The target is the addiction module toxin RelE from Enterococcus. Its binding site is a mostly helical surface bordered by a strand, with hydrophobic side chains lying among polar and charged ones.

Target sequence: MGNSLYSLSIAAQVERDLKEITFYLTELGMYQTNVDQLVNNIFDGLDQLQTHPLSGSPLANKTIIPTEIRYLIIDEYLIFYEVVERAVNVYRILSSKQDFINILKLN

The binder is a nanobody, and it starts as: QLQLVESGGGLVQAGGSMRLSCAASGSISFTYIGWHRQAPGKQRELVAAINDDETNYDDSVKGRFTISRDNTKNTVYLQMNSLKVEDTAVYYCARRFGGPGVAGYWGQGTQVTVSS

Predicted complex (target, then binder):
Amino acid sequence: MGNSLYSLSIAAQVERDLKEITFYLTELGMYQTNVDQLVNNIFDGLDQLQTHPLSGSPLANKTIIPTEIRYLIIDEYLIFYEVVERAVNVYRILSSKQDFINILKLN
Amino acid sequence: QLQLVESGGGLVQAGGSMRLSCAASGSISFTYIGWHRQAPGKQRELVAAINDDETNYDDSVKGRFTISRDNTKNTVYLQMNSLKVEDTAVYYCARRFGGPGVAGYWGQGTQVTVSS
């Protein structure tokens, strides 16, 4: 057996975040092939966290409230997660252009 | 890059059985794999989905189709029994978040044709 993978725990809100992102981009006229590629890139990022959980950046430099949340950049989107023991807890996927500090309640 | 490859389709007599395979080139843990189908002139629809713990089925196939997973082969199967002409479609597998959620890494599809 090779190296152990970290488990991923995906919050239910992440599914809703992705549905909103893909609906929004489709309404803006993005070609389906490009929407599909974004979804694939997000899956790839999540897979990366199973082997390299610290590859994202700490969020604490951008917040007033202390936090262990990290973020991984995928195109113009951010995957927000935390590493707890051997698990990666994925909380949100948000646009880099949103007020994600406010959305995450870390202001 | 993850690839999903469908196989096992073909021609089958109504009332017959067929098993489809969806082979994954990499890890598919933490997510669902879904079998979908698209009949001519219709929208692609989810038929069945499986993750580590749960299975889900469209009502039109409950009791006839069984989705299963072999993690050692990294493969998801769709066993289709009591096939009907209306099951005729191209069958696709894809990686999904949840049941009605967003899907990606669509396979190329495999044709299932049920003759009367």
């Amino acid at each position: 057996m090779g190296n152990s993978l970290y488990s991923l725990s995906i919050a239910a809100q992440v599914e809703r975040d992705l549905k909103e992102i893909t609906f929004y981009l489709t309404e803006l006229g993005m070609y389906q092939t490009n929407v599909d590629q974004l979804v694939n890139n997000i899956f790839d990022g999540l897979d990366q966290l199973q082997t390299h959980p610290l590859s994202g950046s700490p969020l604490a430099n951008k917040t007033i409230i202390p936090t262990e949340i990290r973020y991984l950049i995928i195109d113009e989107y951010l995957i927000f997660y935390e590493v707890v023991e051997r698990a990666v807890n994925v909380y949100r996927i948000l646009s880099s252009k949103q007020d994600f500090i406010n959305i995450l309640k870390l202001n | 890059q993850l690839q999903l490859v469908e196989s096992g389709g073909g021609l089958v007599q109504a009332g017959g059985s067929m098993r489809l395979s969806c082979a994954a080139s990499g890890s598919i843990s933490f997510t669902y794999i879904g079998w979908h189908r698209q009949a001519p002139g219709k929208q692609r629809e989810l038929v069945a989905a499986i993750n580590d713990d749960e299975t889900n089925y469209d009502d039109s196939v409950k009791g006839r189709f069984t989705i299963s997973r072999d993690n050692t082969k990294n493969t998801v199967y769709l066993q289709m029994n009591s096939l009907k002409v209306e099951d005729t479609a191209v069958y696709y597998c894809a990686r999904r978040f949840g049941g009605p959620g967003v899907a990606g890494y669509w396979g190329q599809g495999t044709q299932v044709t049920v003759s009367s």

All structures and effects on binding described here are computed rather than measured. Residues are numbered sequentially along each chain, not by an antibody scheme. Each step edits the best design so far and is compared with it, and only improvements are carried forward.

Step 1 makes the edits F30V, R95H and Y105L. In CDR1, F30 rests on target L8, I10, F43, L46 and Q50. In CDR3, R95 meets target F43 and forms a salt bridge with D47, while Y105 lies against target N40, F43 and D44. The variant is predicted to bind much less strongly. No reliable pose emerges, perhaps because packing and charge pairing are reduced together.

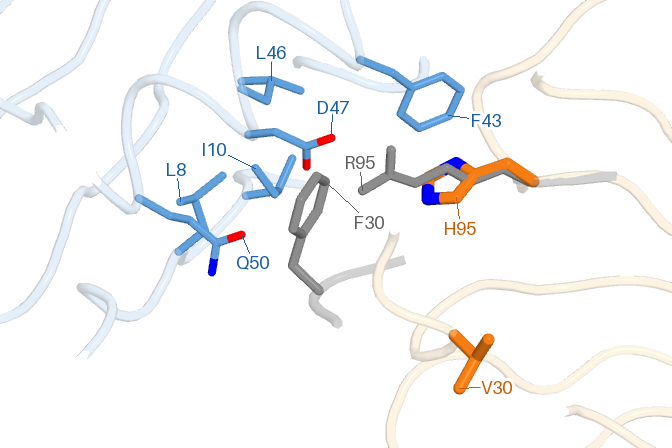
F30V and R95H are overlaid on the earlier pose near target F43 and D47, with old side chains gray, new ones orange and target residues blue. Here and below, any dashes link polar atoms that lie close in one sampled model; the discussion ignores those that don't recur across predictions.

Step 2 combines R96Y, V102I and A103P. V102 sits against target L18, K19 and V39, while R96 grazes target F43 and A103 grazes target V39. The variant loses much of its predicted affinity and cannot be placed with confidence. Proline may distort the loop, but its effect is not isolated.

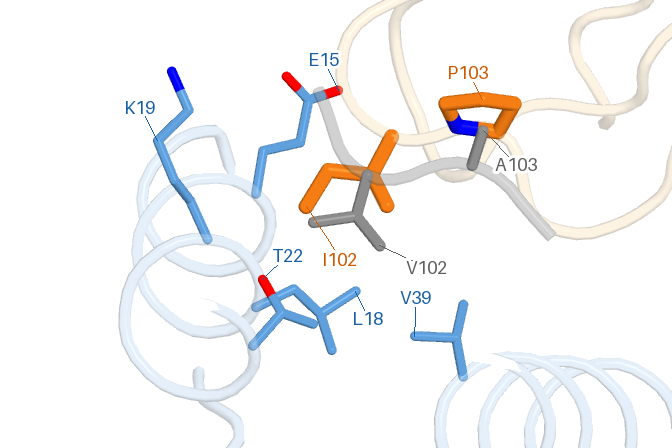
V102I and A103P are shown with target L18, K19 and V39.

Step 3 tries F30N, P100Y and Y105S. F30 and Y105 both touch target F43, and P100 brushes target E15 and K19. These edits make predicted binding weaker. All the new side chains merely skim the target, and binder T31 loses its packing against target F43. Small polar residues probably cover this surface less well than the original rings.

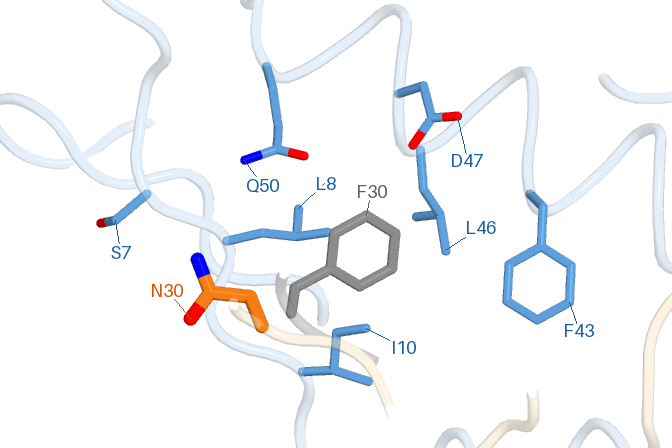
F30N is shown with target S7, L8, F43 and Q50.

Step 4 is Y105F alone. Besides packing, the tyrosine makes a hydrogen bond to target D44 and a backbone hydrogen bond to target N40. In the model, the variant seems to bind less strongly. F105 keeps only its packing on target N40, suggesting that a ring without those bonds is a poor fit here.

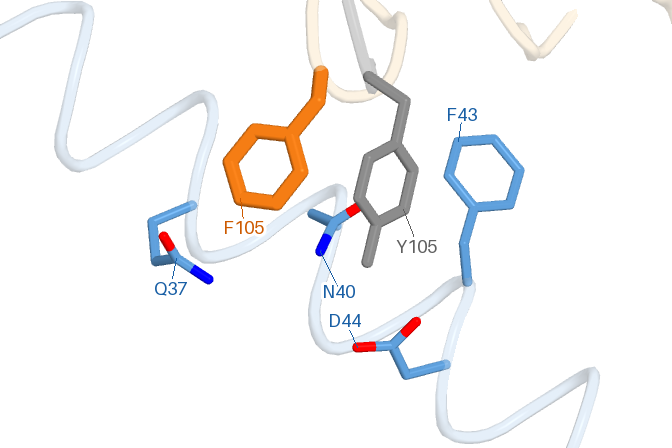
Y105F is shown with target N40, F43 and D44.

Step 5 introduces R95V, G98H and G104M. R95 pairs with target D47, G98 grazes target E15, and G104 lightly touches target V39, N40 and F43. Predicted affinity drops sharply, leaving no trustworthy pose. Valine cannot form the salt bridge, and side chains in place of the glycines may crowd the loop.

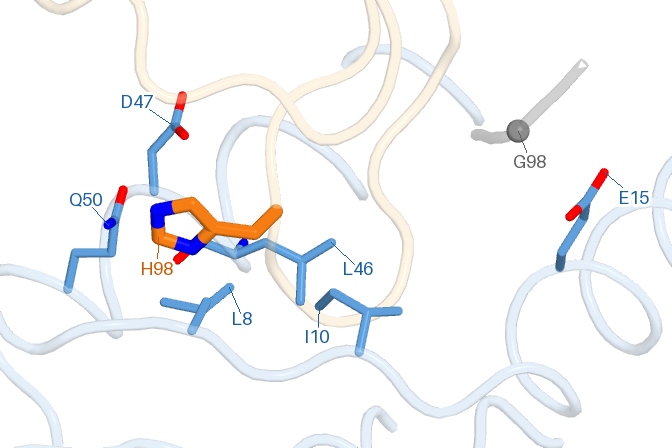
G98H is overlaid on the earlier pose near target I10 and E15.

Step 6 makes F97Y, V102I and Y105D. F97 nestles among target I10, E15, L18, F43 and L46, V102 also meets target L18, and Y105 bonds to target D44. The edits make computed binding far weaker, and the pose is uncertain. Plausible costs are a hydroxyl in hydrophobic surroundings and a negative charge beside target D44.

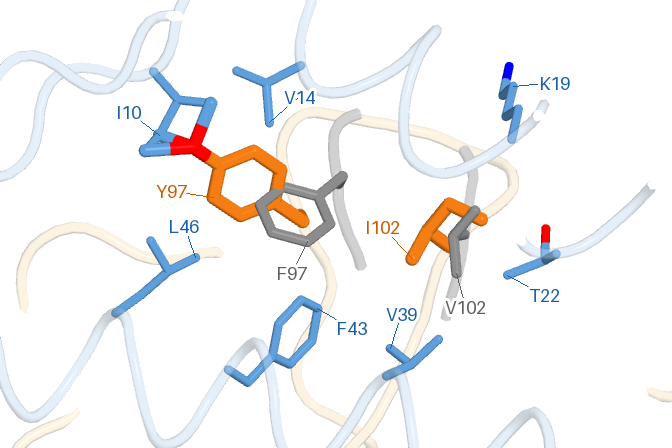
F97Y and V102I are shown with target I10, V39, F43 and L46.

Step 7 combines T31F, V102T and G104R. T31 leans on target F43, V102 on target L18, K19 and V39, and G104 skims the helix around target N40. This variant is expected to bind far less strongly. There are no dependable contacts to inspect, though the added bulk may not fit and threonine may be too polar for its patch.

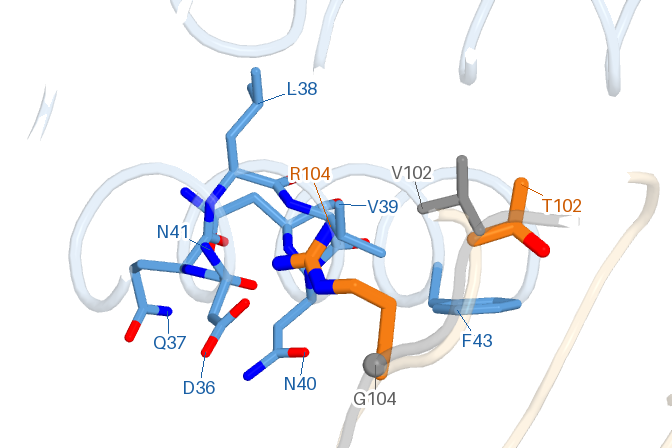
G104R and V102T are overlaid on the earlier pose near target V39, N40 and F43.

Step 8 is Y105N, replacing the ring that lies across target N40, F43 and D44. The variant gains predicted affinity and becomes the best design so far. N105 keeps only the backbone hydrogen bond to target N40. Phenylalanine lost that bond, so it may matter more than the ring, although the contacts do not explain why asparagine beats tyrosine.

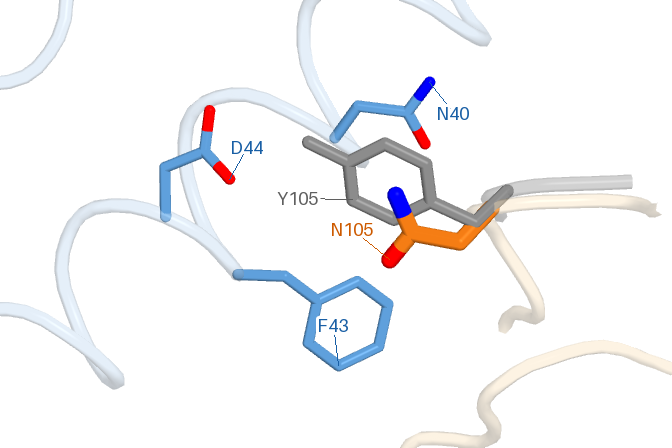
Y105N is shown with target N40, F43 and D44.

Step 9 adds F97W and G98Y to the design carrying N105. F97 occupies the hydrophobic patch around target I10 and F43, and G98 lies just within reach of target E15. The pair makes predicted binding much weaker, with no clear pose. Enlarging both neighbors at once may overfill the space.

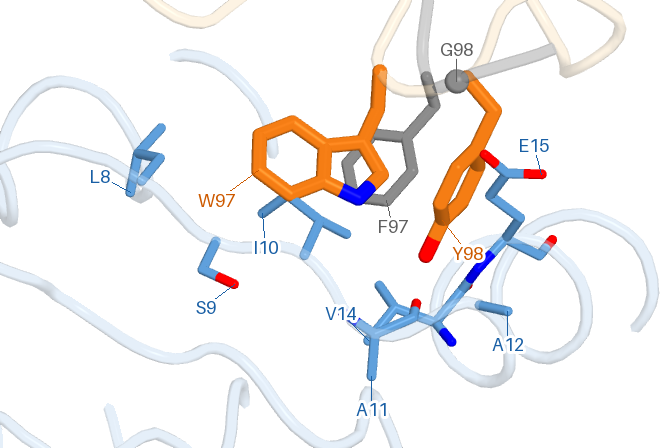
F97W and G98Y are overlaid on the earlier pose near target I10, A12 and E15.

Step 10 tries R95D, G98I and N105E, at positions that respectively pair with target D47, brush E15 and bond to N40. The modelled variant seems to bind much less strongly, and its placement is unreliable. Repulsion is a likely contributor, since the new carboxylates would face a helix bearing target D44 and D47.

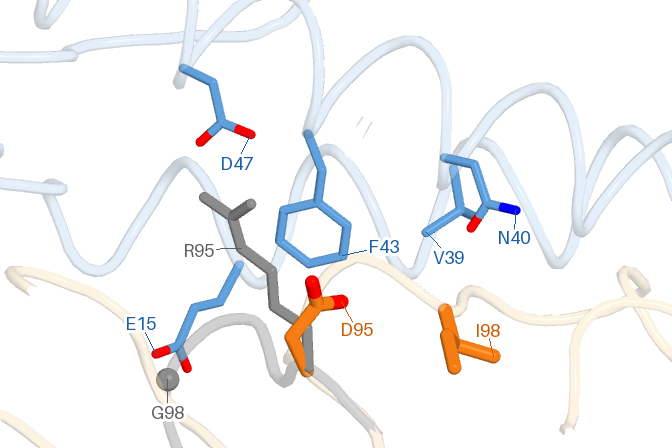
G98I and R95D are overlaid on the earlier pose near target E15, F43 and D47.

Step 11 makes S29Y, G99R and G104W. S29 grazes target Q50, G99 has a backbone hydrogen bond to target E15, and G104 skims target V39, N40 and F43. The loss of computed affinity is large, and no convincing pose remains. The loop may lack room for such big side chains.

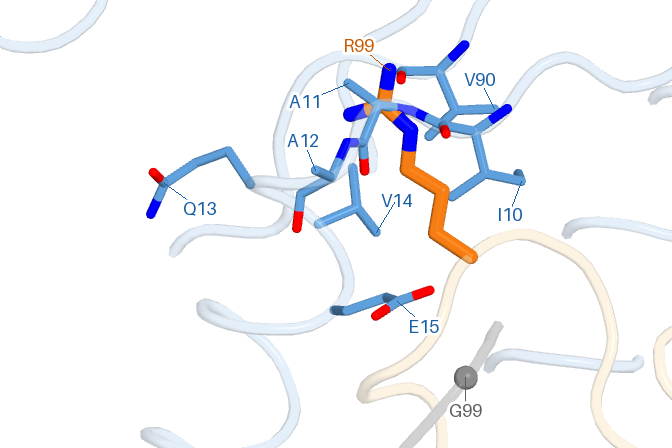
G99R is overlaid on the earlier pose near target A12 and E15.

Step 12 pairs A103S with N105Y. A103 lightly touches target V39 and F43, and N105 bonds to target N40. The edits make predicted binding far weaker and leave the pose unresolved. This variant is simply the starting design plus A103S, which hints that a hydroxyl beside those hydrophobic residues adds to the cost of restoring tyrosine.

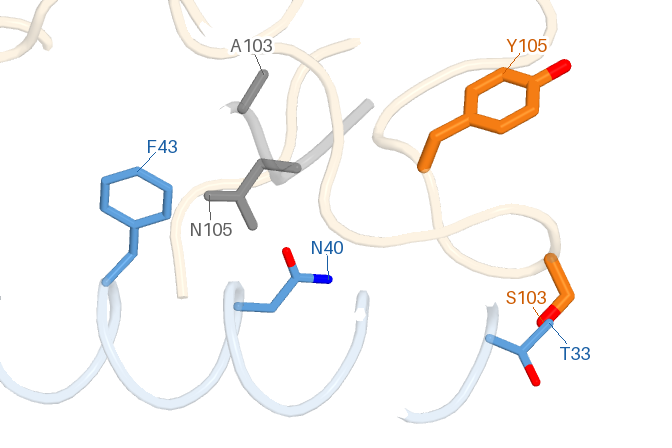
N105Y and A103S are overlaid on the earlier pose near target N40 and F43.

Step 13 combines F97Y, G104H and N105H. F97 sits in the target's hydrophobic patch, while G104 and N105 lie by target N40. The variant is predicted to bind far less strongly, with no secure pose. A buried hydroxyl at binder position 97 or crowding at 104 could be responsible, but neither is tested alone.

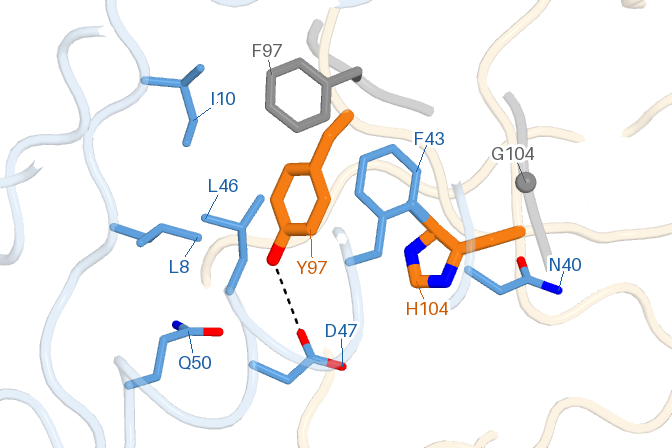
F97Y and G104H are shown with target I10, N40, F43 and L46.

Step 14 introduces G98F, P100S and V102I. G98 and P100 only brush target E15, while V102 rests on target L18, K19, T22 and V39. The variant gains computed affinity, and all three edits are carried forward.

F98 now spreads over target I10, A11, A12 and E15, and S100 grazes target K19. I102 packs against target L18, K19 and V39 and adds a backbone hydrogen bond to E15. Meanwhile, binder F97 trades target E15 and L18 for L8, and binder R95 stops packing against target F43. The gain plausibly reflects wider hydrophobic coverage and the new bond, though no single edit can take the credit. V102I also appeared in steps 2 and 6, so a poor combination does not rule out each of its edits.

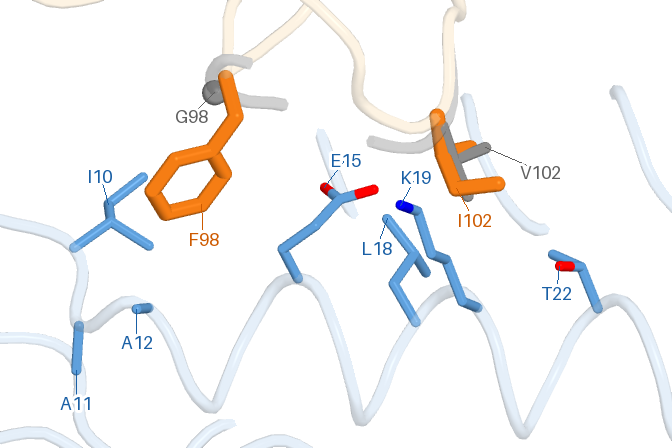
V102I and G98F are shown with target I10, A12, E15, L18 and K19.

Step 15 applies N105Y by itself, where asparagine offers just its backbone hydrogen bond to target N40. The edit makes predicted binding weaker. Tyrosine keeps that bond, packs against target N40 and F43, and adds hydrogen bonds to target N40 and D44. However, binder F98 loses target A12, and binder I102 loses its bond to target E15. The ring appears to win local contacts at the expense of the rest of the loop.

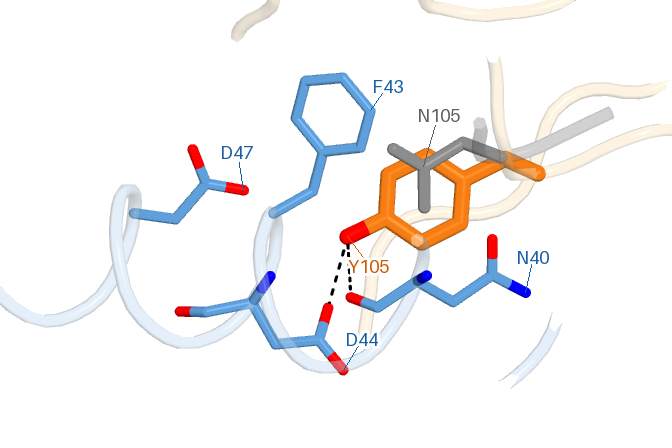
N105Y is shown with target N40, F43, D44 and D47.

Step 16 makes N56Y, F98G and N105Y. N56, in CDR2, has no lasting target contact, F98 covers target I10, A11, A12 and E15, and N105 bonds to target N40. The modelled variant seems to bind less strongly. Y56 still finds no steady partner, G98 only grazes target E15, and Y105 engages target N40, F43 and D44. CDR1 gains some packing, but apparently too little to offset the missing F98 ring and the renewed loss of the bond from I102 to target E15.

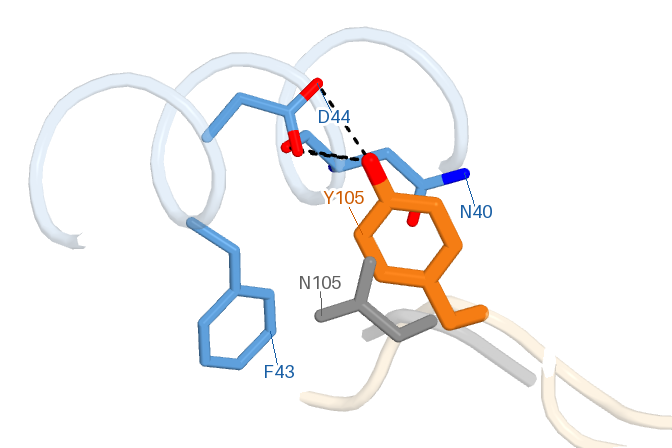
N105Y is shown with target N40, F43 and D44.

Step 17 pairs R96G with G99P, at CDR3 positions that now have no steady contact with the target. The variant gains predicted affinity, and both edits are kept. G96 merely brushes target F43 and P99 makes no lasting contact, but binder R95 regains its packing against target F43. The benefit may be indirect, with glycine freeing one part of the backbone and proline stiffening another.

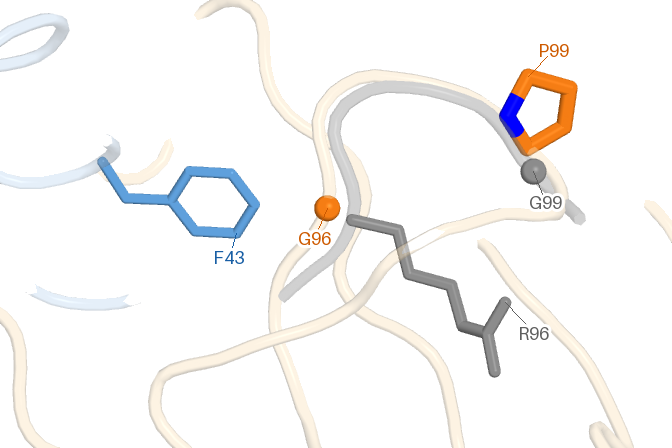
R96G and G99P are shown with target F43.

The best design overall carries R96G, G98F, G99P, P100S, V102I and Y105N. It is predicted to bind far more strongly than the starting design, and its interface is modelled with confidence.

Final sequence: QLQLVESGGGLVQAGGSMRLSCAASGSISFTYIGWHRQAPGKQRELVAAINDDETNYDDSVKGRFTISRDNTKNTVYLQMNSLKVEDTAVYYCARGFFPSGIAGNWGQGTQVTVSS

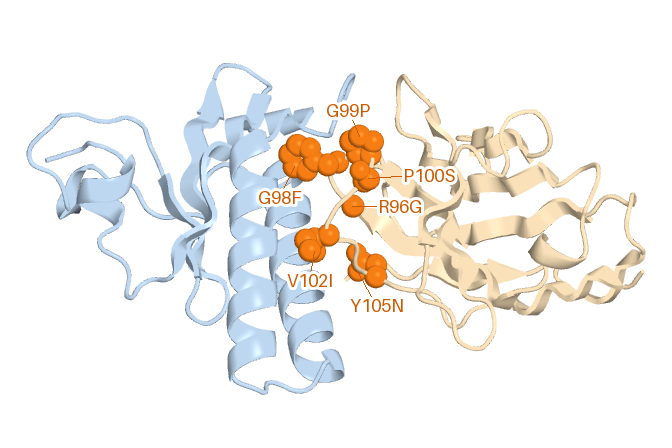
The whole final complex is shown with the target pale blue, the binder pale orange and the side chains that differ from the start as orange spheres.

Against this target, the predictions favor an interface carried by CDR3, with support from binder Q1 at target N40 and D44 and binder F30 at target S7. Its core is hydrophobic: phenylalanine at 97 for target L8, I10, F43 and L46, another at 98 for target I10, A12 and E15, and a branched aliphatic residue at 102 for target L18, K19 and V39. Around that core, they favor arginine at 95 to pair with target D47, asparagine over an aromatic ring at 105, and backbone hydrogen bonds to target E15 and N40.

The things to avoid are less certain, because most come from combined edits. The predictions argue against acidic side chains facing target D44 and D47, added polarity at binder positions 97, 102 and 103, and bulky replacements for binder G104.